The surface that this nanobody covers on its target, a carrier domain-containing protein from Paenibacillaceae, is made of helices and neighboring loops, where nonpolar side chains lie among acidic ones. The effects described here come from modelled structures and computed assessments of their interfaces, and none has been confirmed by experiment.

The target sequence, possibly one domain of the protein, is: MGAGDVNSMVKQTLAQLLAMHADQISDQDELYENLGIDSSTVVTLLLDLELACSVEFDMEALQPEHLATVGSLAEYIRELQSAQIEREG

The starting nanobody is: QVQLQESGGGLVQAGGSLRLSCAASGSDILVLYMGWYRQAPGKEREFVAGIDVFGRTSYADSVKGRFTISRDNDTVYLQMNSLKPEDTAVYYCAANVIIFGRGPEITRYWGQGTQVTVSS

Predicted structure:
């Protein structure tokens, strides 16, 4: 999956979760402040992204910046995908 | 603020069992991960077992097959069977918690520790 594909996947996942259109979501949107992600939605978001992007989040190592914006979440997912590809070789 | 309360430690003979528990409490929190760590005298703190919000578990090789971690909401349990003198340590609960507010705050909290002593 290419870099642009991950950002689109994150936006599509958010759009479905929040009942929005993906074109209403920008990379700079803050998950909590702009999009209203909270305790009732964050677990579902992470699960849906794991399935859509075929990654496993490391909940022990997860950092605030990984969940800050649409763009930073997409970047974190790309890092996870890259680590998985290197292991598989 | 988040508080972790551990219980269940004590003295037990080798081959015996103990069950540790740790309850996380706080207002408007989500616990992403809970784990047990231990520190024996003169040694560095080491990972024992962990469980995340999805129920996925992990174990240190030294306890695999003898210890079982489980989770019920914001309480984590460590069932310790077939205990050995080498398991003697202070056991610490840890939790990685999102606190909801002005933005995402993920913080790791530690319990105060509970002593487990396994006599030969």
């Amino acid at each position: 999956m290419g870099a642009g594909d991950v950002n689109s996947m994150v936006k599509q996942t958010l759009a479905q979760l929040l009942a929005m259109h993906a074109d209403q979501i920008s990379d700079q949107d803050e998950l909590y402040e702009n999009l209203g992600i909270d305790s009732s939605t964050v677990v579902t978001l992470l699960l849906d992204l794991e399935l859509a992007c075929s990654v496993e989040f490391d909940m022990e190592a997860l950092q605030p910046e990984h969940l800050a914006t649409v763009g930073s979440l997409a970047e974190y997912i790309r890092e996870l995908q890259s680590a998985q590809i290197e292991r598989e070789g | 603020q988040v508080q972790l309360q551990e219980s269940g430690g004590g003295l037990v003979q080798a081959g015996g069992s103990l069950r540790l528990s740790c309850a996380a409490s706080g207002s408007d929190i989500l616990v992403l991960y809970m784990g047990w760590y231990r520190q024996a005298p003169g040694k560095e703190r080491e990972f024992v077992a962990g469980i995340d919000v999805f129920g996925r578990t992990s174990y240190a090789d030294s306890v695999k097959g003898r210890f079982t971690i489980s989770r019920d909401n914001d309480t984590v349990y460590l069932q310790m069977n077939s205990l050995k003198p080498e398991d003697t340590a202070v056991y610490y609960c840890a939790a990685n918690v999102i606190i909801f507010g002005r933005g995402p705050e993920i913080t790791r909290y530690w319990g105060q520790g509970t002593q487990v002593t396994v006599s030969s």

Numbering runs sequentially along each chain, with no antibody scheme. Each step makes substitutions in the binder and is compared with the reference, the best design so far.

Problem: What does R56I do in CDR2?

Solution: Predicted affinity decreases sharply. Binder R56 forms a salt bridge with target E50, packs against E56 and hydrogen-bonds to the F57 backbone. Isoleucine keeps no steady contact, probably because it lacks the reach, charge and hydrogen-bond donors that this acidic patch favors.

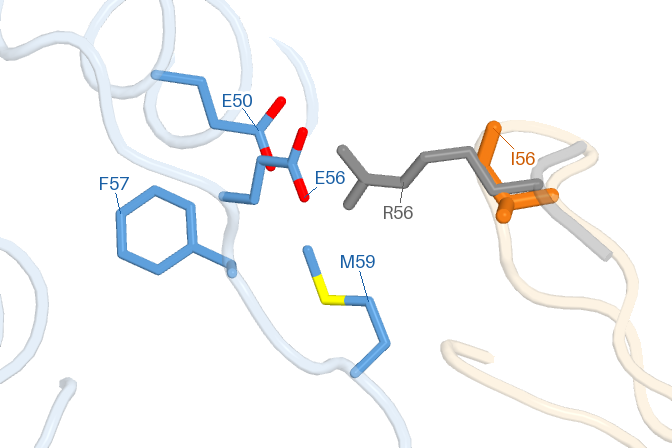
R56I near target E50, E56 and F57, with the old side chain gray, the new one orange and target residues blue. Dashes in these pictures mark polar contacts in a single prediction; the text goes by what most predictions agree on, which may be fewer bonds.

Problem: How does L32Y in CDR1 fare?

Solution: It is predicted to weaken binding greatly. The tyrosine keeps leucine's contact with target M59 and adds L62, but binder Y33 and N96 lose their packing and backbone hydrogen bond, respectively, with M59. The larger ring may disturb its neighbors.

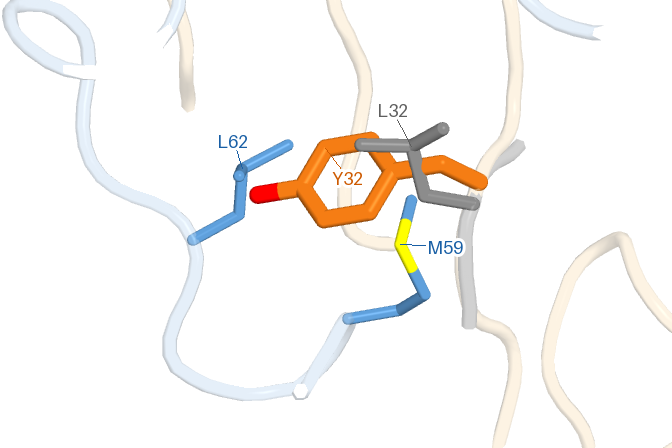
L32Y beside target M59 and L62.

Problem: What follows from R102P in CDR3?

Solution: Predicted affinity is essentially unchanged. The arginine only grazes target E33, and proline only grazes Y32 and E33, so there seems little to lose or gain.

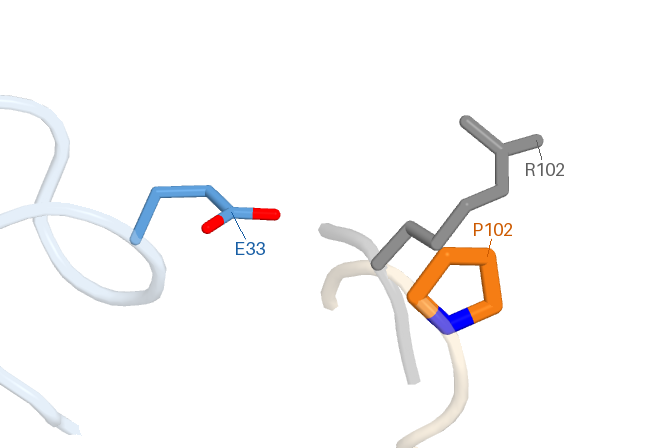
R102P near target E33.

Problem: What is the effect of P104N in CDR3?

Solution: The predicted effect is neutral. Asparagine packs against target Y32, as proline does, and adds a hydrogen bond to the L67 backbone. That bond may only repay the cost of taking an amide out of water.

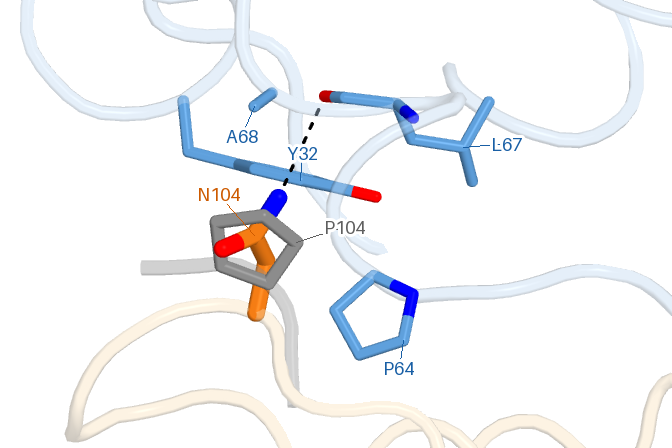
P104N with target Y32, P64 and L67.

Problem: What does P104I do at the same position?

Solution: Predicted affinity increases, and this design becomes the reference. Isoleucine keeps target Y32 and also packs against L67, suggesting that a larger nonpolar side chain suits the space between them. Elsewhere, binder R108 gains packing with target E60, while binder N96 loses its hydrogen bond to the M59 backbone.

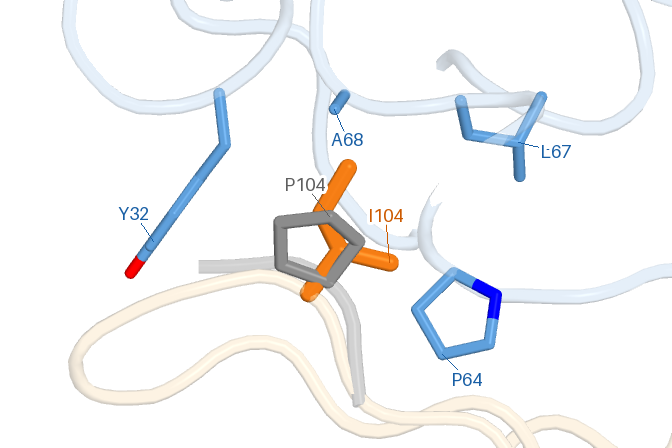
P104I with target Y32, P64 and L67.

Problem: How does L32F in CDR1 compare?

Solution: It is predicted to destabilize the complex. Like tyrosine, phenylalanine adds target L62 to the M59 contact, but binder V53 loses M59 and binder R108 stops packing against target E60. Both aromatics fare worse than leucine, which points to ring bulk more than to the hydroxyl.

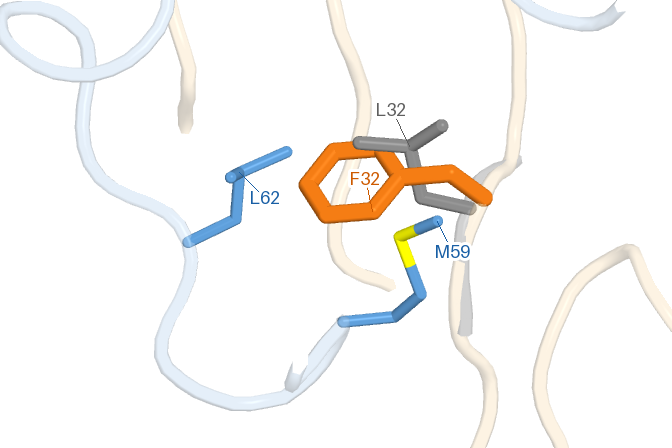
L32F beside target M59 and L62.

Problem: What happens with F100L+G103E+I104S in CDR3?

Solution: The predicted effect is strongly negative. Binder L100 keeps target D38 and V42 and gains I37, but gives up Y32 and S39. Binder S104 loses the packing against target Y32 and L67, E103 makes no steady contact, and the G101 backbone loses its hydrogen bond to target Y32. Uncovering that ring is a plausible cause, though the substitutions cannot be separated.

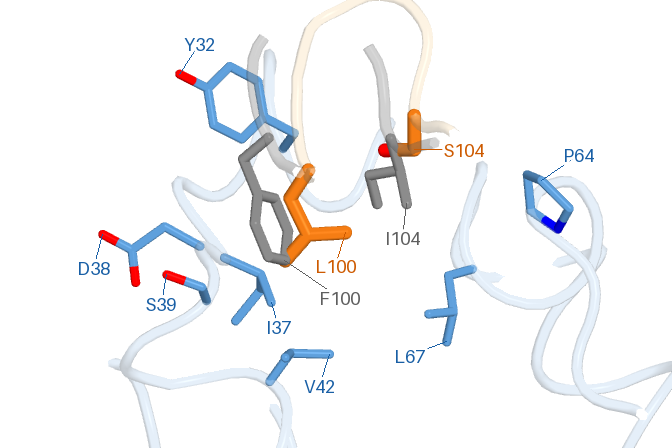
F100L+I104S with target Y32, D38, V42 and L67.

Problem: What does F54V+R102Y+I106L do across CDR2 and CDR3?

Solution: Predicted affinity decreases. Binder F54 lies against target V43, L46, L47, E50 and M59, whereas valine reaches only L47. Binder L106 loses target Q63, and Y102 remains peripheral. The lost aromatic packing may matter most, but it is not tested alone.

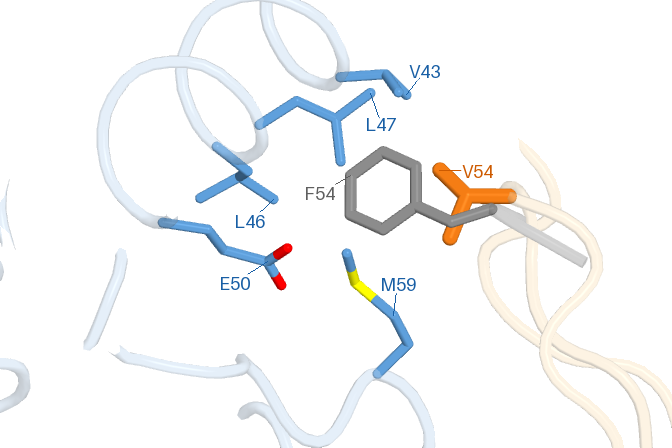
F54V with target V43, L46, L47, E50 and M59.

Problem: How does F54Y+I106L+R108D fare in those loops?

Solution: The combination is predicted to weaken binding substantially. Binder Y54 hydrogen-bonds to the backbone of target V43 and L47 but loses L46 and E50. Binder L106 loses target Q63, and D108 replaces a salt bridge to target E60 with a like charge. Binder R56 also loses its bond to target F57. New backbone hydrogen bonds from binder N96 apparently do not compensate.

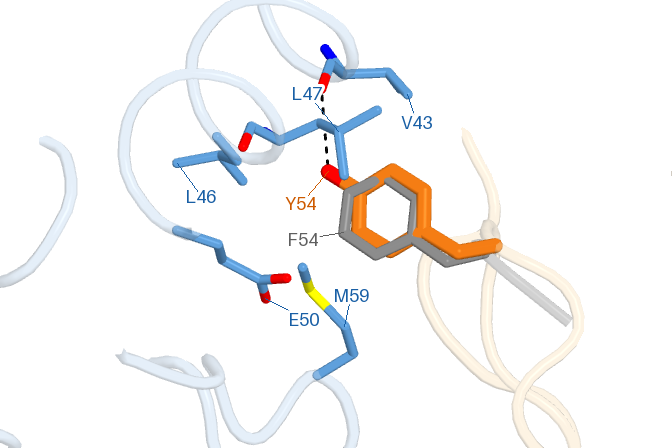
F54Y with target V43, L46, L47, E50 and M59.

Problem: What does G103M change in CDR3?

Solution: Predicted affinity holds steady. Glycine brushes target Y32 and E33, and methionine brushes only Y32, so the added side chain appears to find little to do. Binder I104 loses target L67 without an evident penalty.

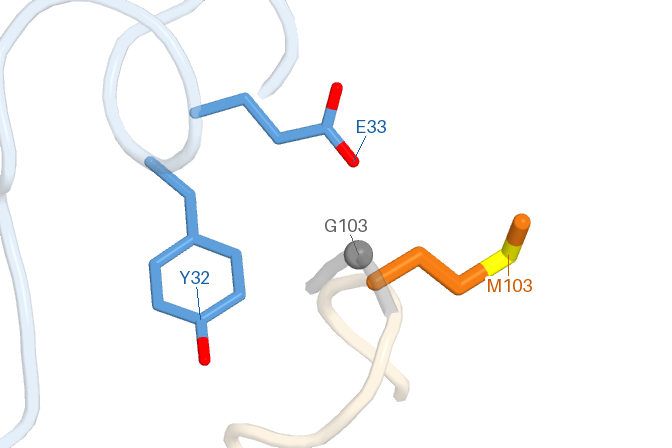
G103M near target Y32 and E33.

Problem: What comes of L30G+F54Y+I106F, spanning all three CDRs?

Solution: These substitutions are predicted to destabilize the complex severely. Glycine removes binder L30's packing against target V43. Binder Y54 hydrogen-bonds to the target L47 backbone but loses V43, L46 and E50, while binder Y33 and V53 lose target M59. Although binder F106 adds target L67, the thinner cover over the nonpolar patch probably outweighs it.

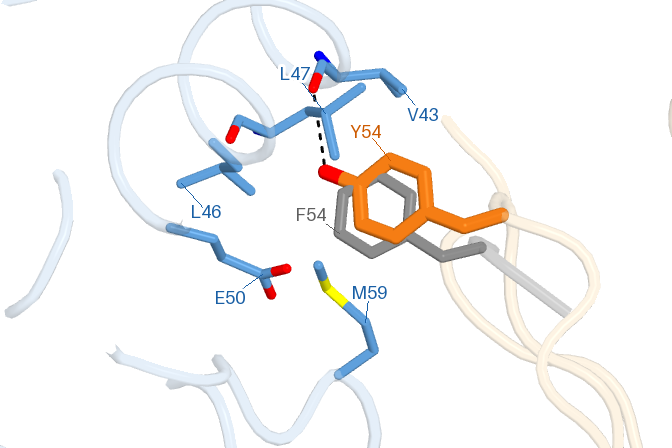
F54Y with target V43, L46, L47, E50 and M59.

Problem: What is the effect of G101V in CDR3?

Solution: There is no appreciable predicted change. The glycine's backbone hydrogen bond to target Y32 disappears and valine makes no steady contact, so this bond seems dispensable on its own.

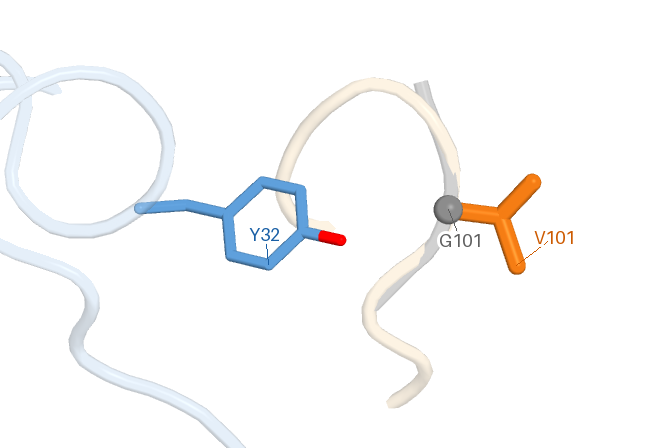
G101V near target Y32.

Problem: How does V53Y in CDR2 fare?

Solution: Predicted affinity stays about level. Valine touches target V43 and M59, and tyrosine only V43. Binder F54 also loses target L46. The contacts do not explain why these losses are tolerated.

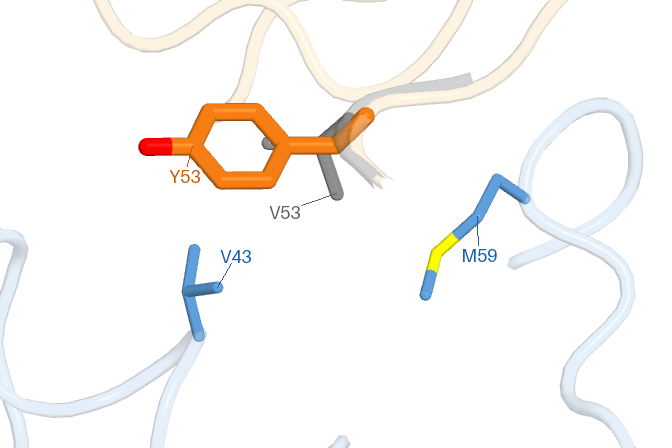
V53Y beside target V43 and M59.

Problem: What does L32A+R56K+I106L do across the CDRs?

Solution: Predicted affinity decreases steeply. Binder A32 still touches target M59, and L106 loses Q63. Binder K56 keeps the positive charge but loses the salt bridge to target E50 and the F57 hydrogen bond, perhaps because it lacks arginine's reach and broad guanidinium group. Binder framework residue Y37 also loses its bond to target E60, so the cost may be shared.

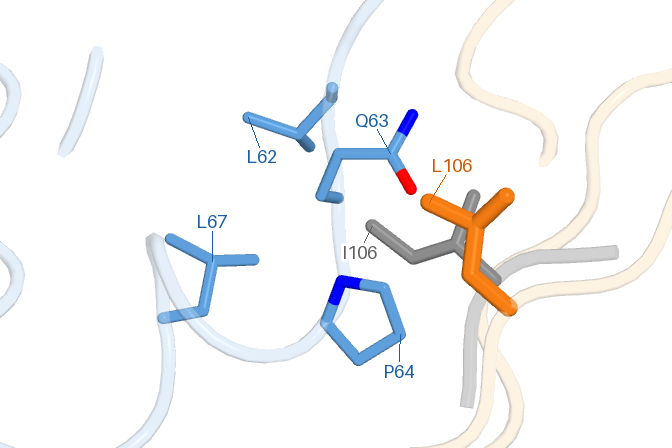
I106L with target L62, Q63 and P64.

Problem: What follows from V53A+R56H in CDR2 together with N96W in CDR3?

Solution: The predicted effect is negative and large. Binder A53 scarcely reaches target V43 and M59, and H56 keeps none of arginine's contacts. Binder W96 packs against target E60 but loses asparagine's hydrogen bond to its backbone. Losing R56 is a likely contributor, given the result for R56I alone.

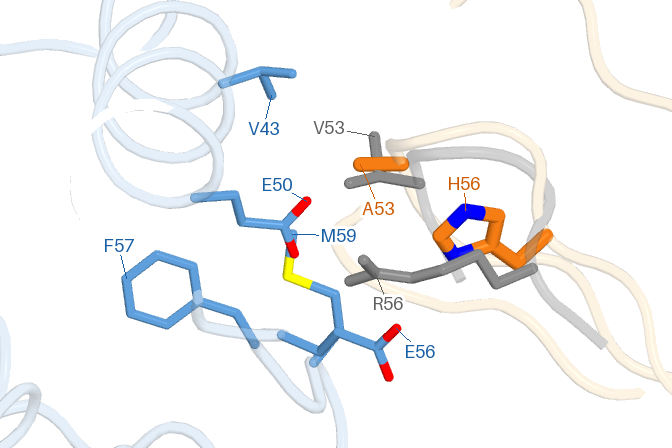
R56H+V53A with target V43, E50, E56, F57 and M59.

Problem: How does L30I+D52K+R56K in CDR1 and CDR2 compare?

Solution: It is predicted to weaken binding markedly. Binder I30 adds target S39 and V42 to the V43 contact. Both lysines form salt bridges with target E56, but arginine's links to E50 and F57 vanish. Positive charge alone seems insufficient, and where it lands probably matters.

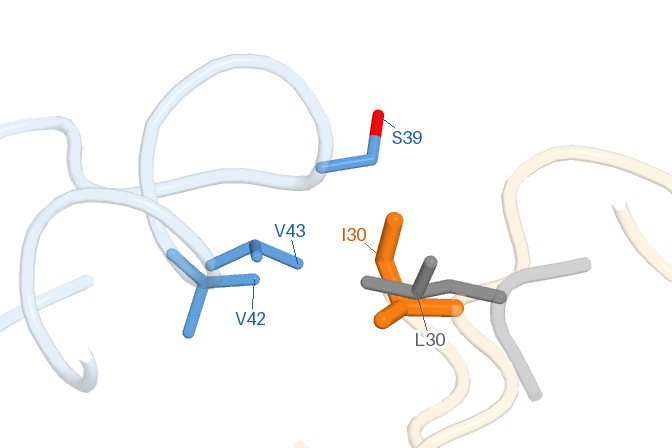
L30I with target S39, V42 and V43.

Problem: What does I104L do in CDR3?

Solution: The predicted effect is negligible. Leucine keeps target Y32 and L67 and extends to L31, I37, D38 and V42, while binder F100 loses target Y32 and V42. The two binder side chains appear to trade the same space.

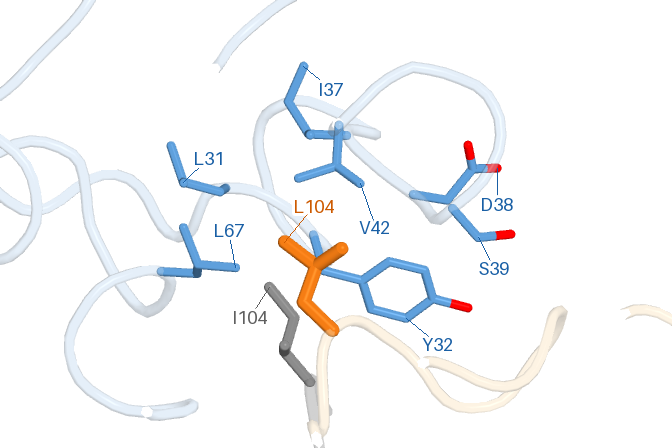
I104L with target L31, Y32, I37, V42 and L67.

Problem: What happens with L32V+Y33D+F54G in CDR1 and CDR2?

Solution: Predicted affinity decreases drastically, and the complex cannot be modelled reliably, so the new contacts are unknown. All three original side chains pack against target M59. Shrinking them and placing an aspartate near target E60 could plausibly undo the central interface.

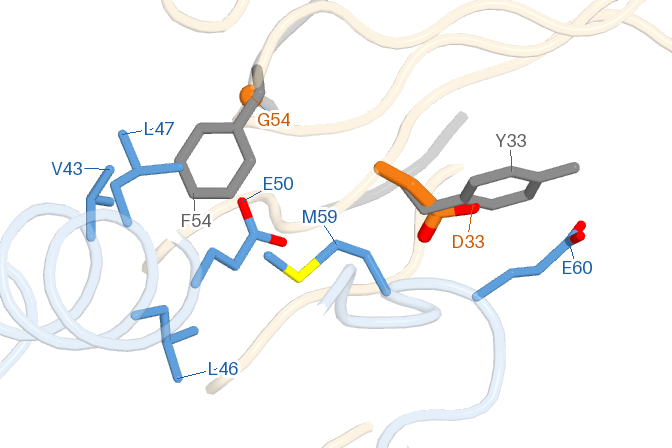
F54G+Y33D with target V43, L47, M59 and E60.

Problem: What is the effect of V31A in CDR1 together with N96R+R108W in CDR3?

Solution: The combination is predicted to strengthen binding and becomes the reference. Binder N96 hydrogen-bonds to the target E60 backbone, whereas R96 bonds to the M59 and L62 backbone and packs against E60. Binder W108 gives up the salt bridge to E60, and position 31 makes no steady contact either way. Binder D28 gains hydrogen bonds to target S39, despite nearing the like-charged D38, while binder Y33 loses target M59 and Y37 loses E60. Arginine may suit this acidic loop, but no substitution is isolated.

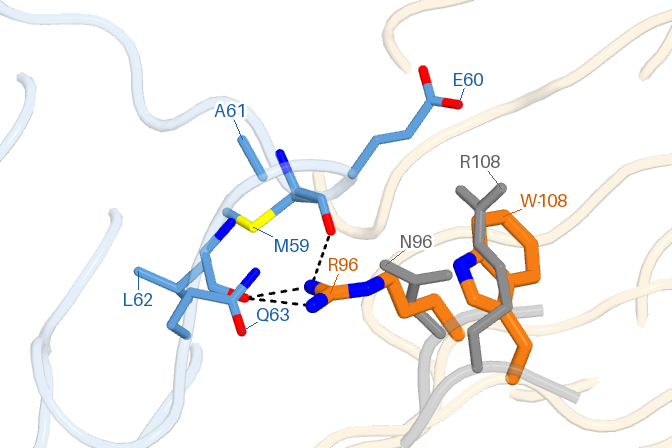
N96R+R108W with target M59, E60 and L62.

The best design overall carries V31A+N96R+P104I+R108W. Its interface is modelled with confidence, and its predicted affinity is far above that of the start.

Its sequence is: QVQLQESGGGLVQAGGSLRLSCAASGSDILALYMGWYRQAPGKEREFVAGIDVFGRTSYADSVKGRFTISRDNDTVYLQMNSLKPEDTAVYYCAARVIIFGRGIEITWYWGQGTQVTVSS

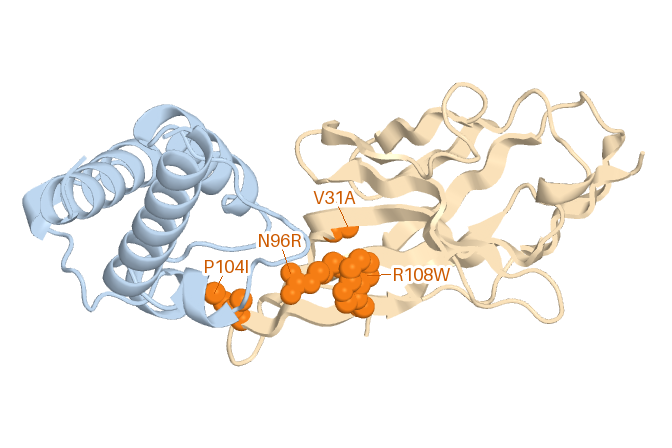
The final complex, with the target pale blue, the binder pale orange and side chains that differ from the start as orange spheres.

The predictions favor arginine at binder position 56, reaching target E50, E56 and the F57 backbone. Every design that replaces it fares far worse, even with lysine. They also favor nonpolar cover over target V43, L46, L47 and M59, supplied by binder F54 with L30, L32 and V53, although the case for F54 rests on combined substitutions.

In CDR3, the predictions favor a branched nonpolar side chain, isoleucine or leucine, at 104 between target Y32 and L67. The best design also keeps binder F100 against target Y32 and V42, and I106 against L62, Q63 and P64. Its R96 donates hydrogen bonds to the target loop backbone, with support only as part of a combination. Binder positions 53 and 101 to 103 tolerate the single substitutions tried.

The predictions argue against aromatic rings at binder position 32, against shrinking F54 or F100 along with other interface residues, and against adding contacts that displace existing ones.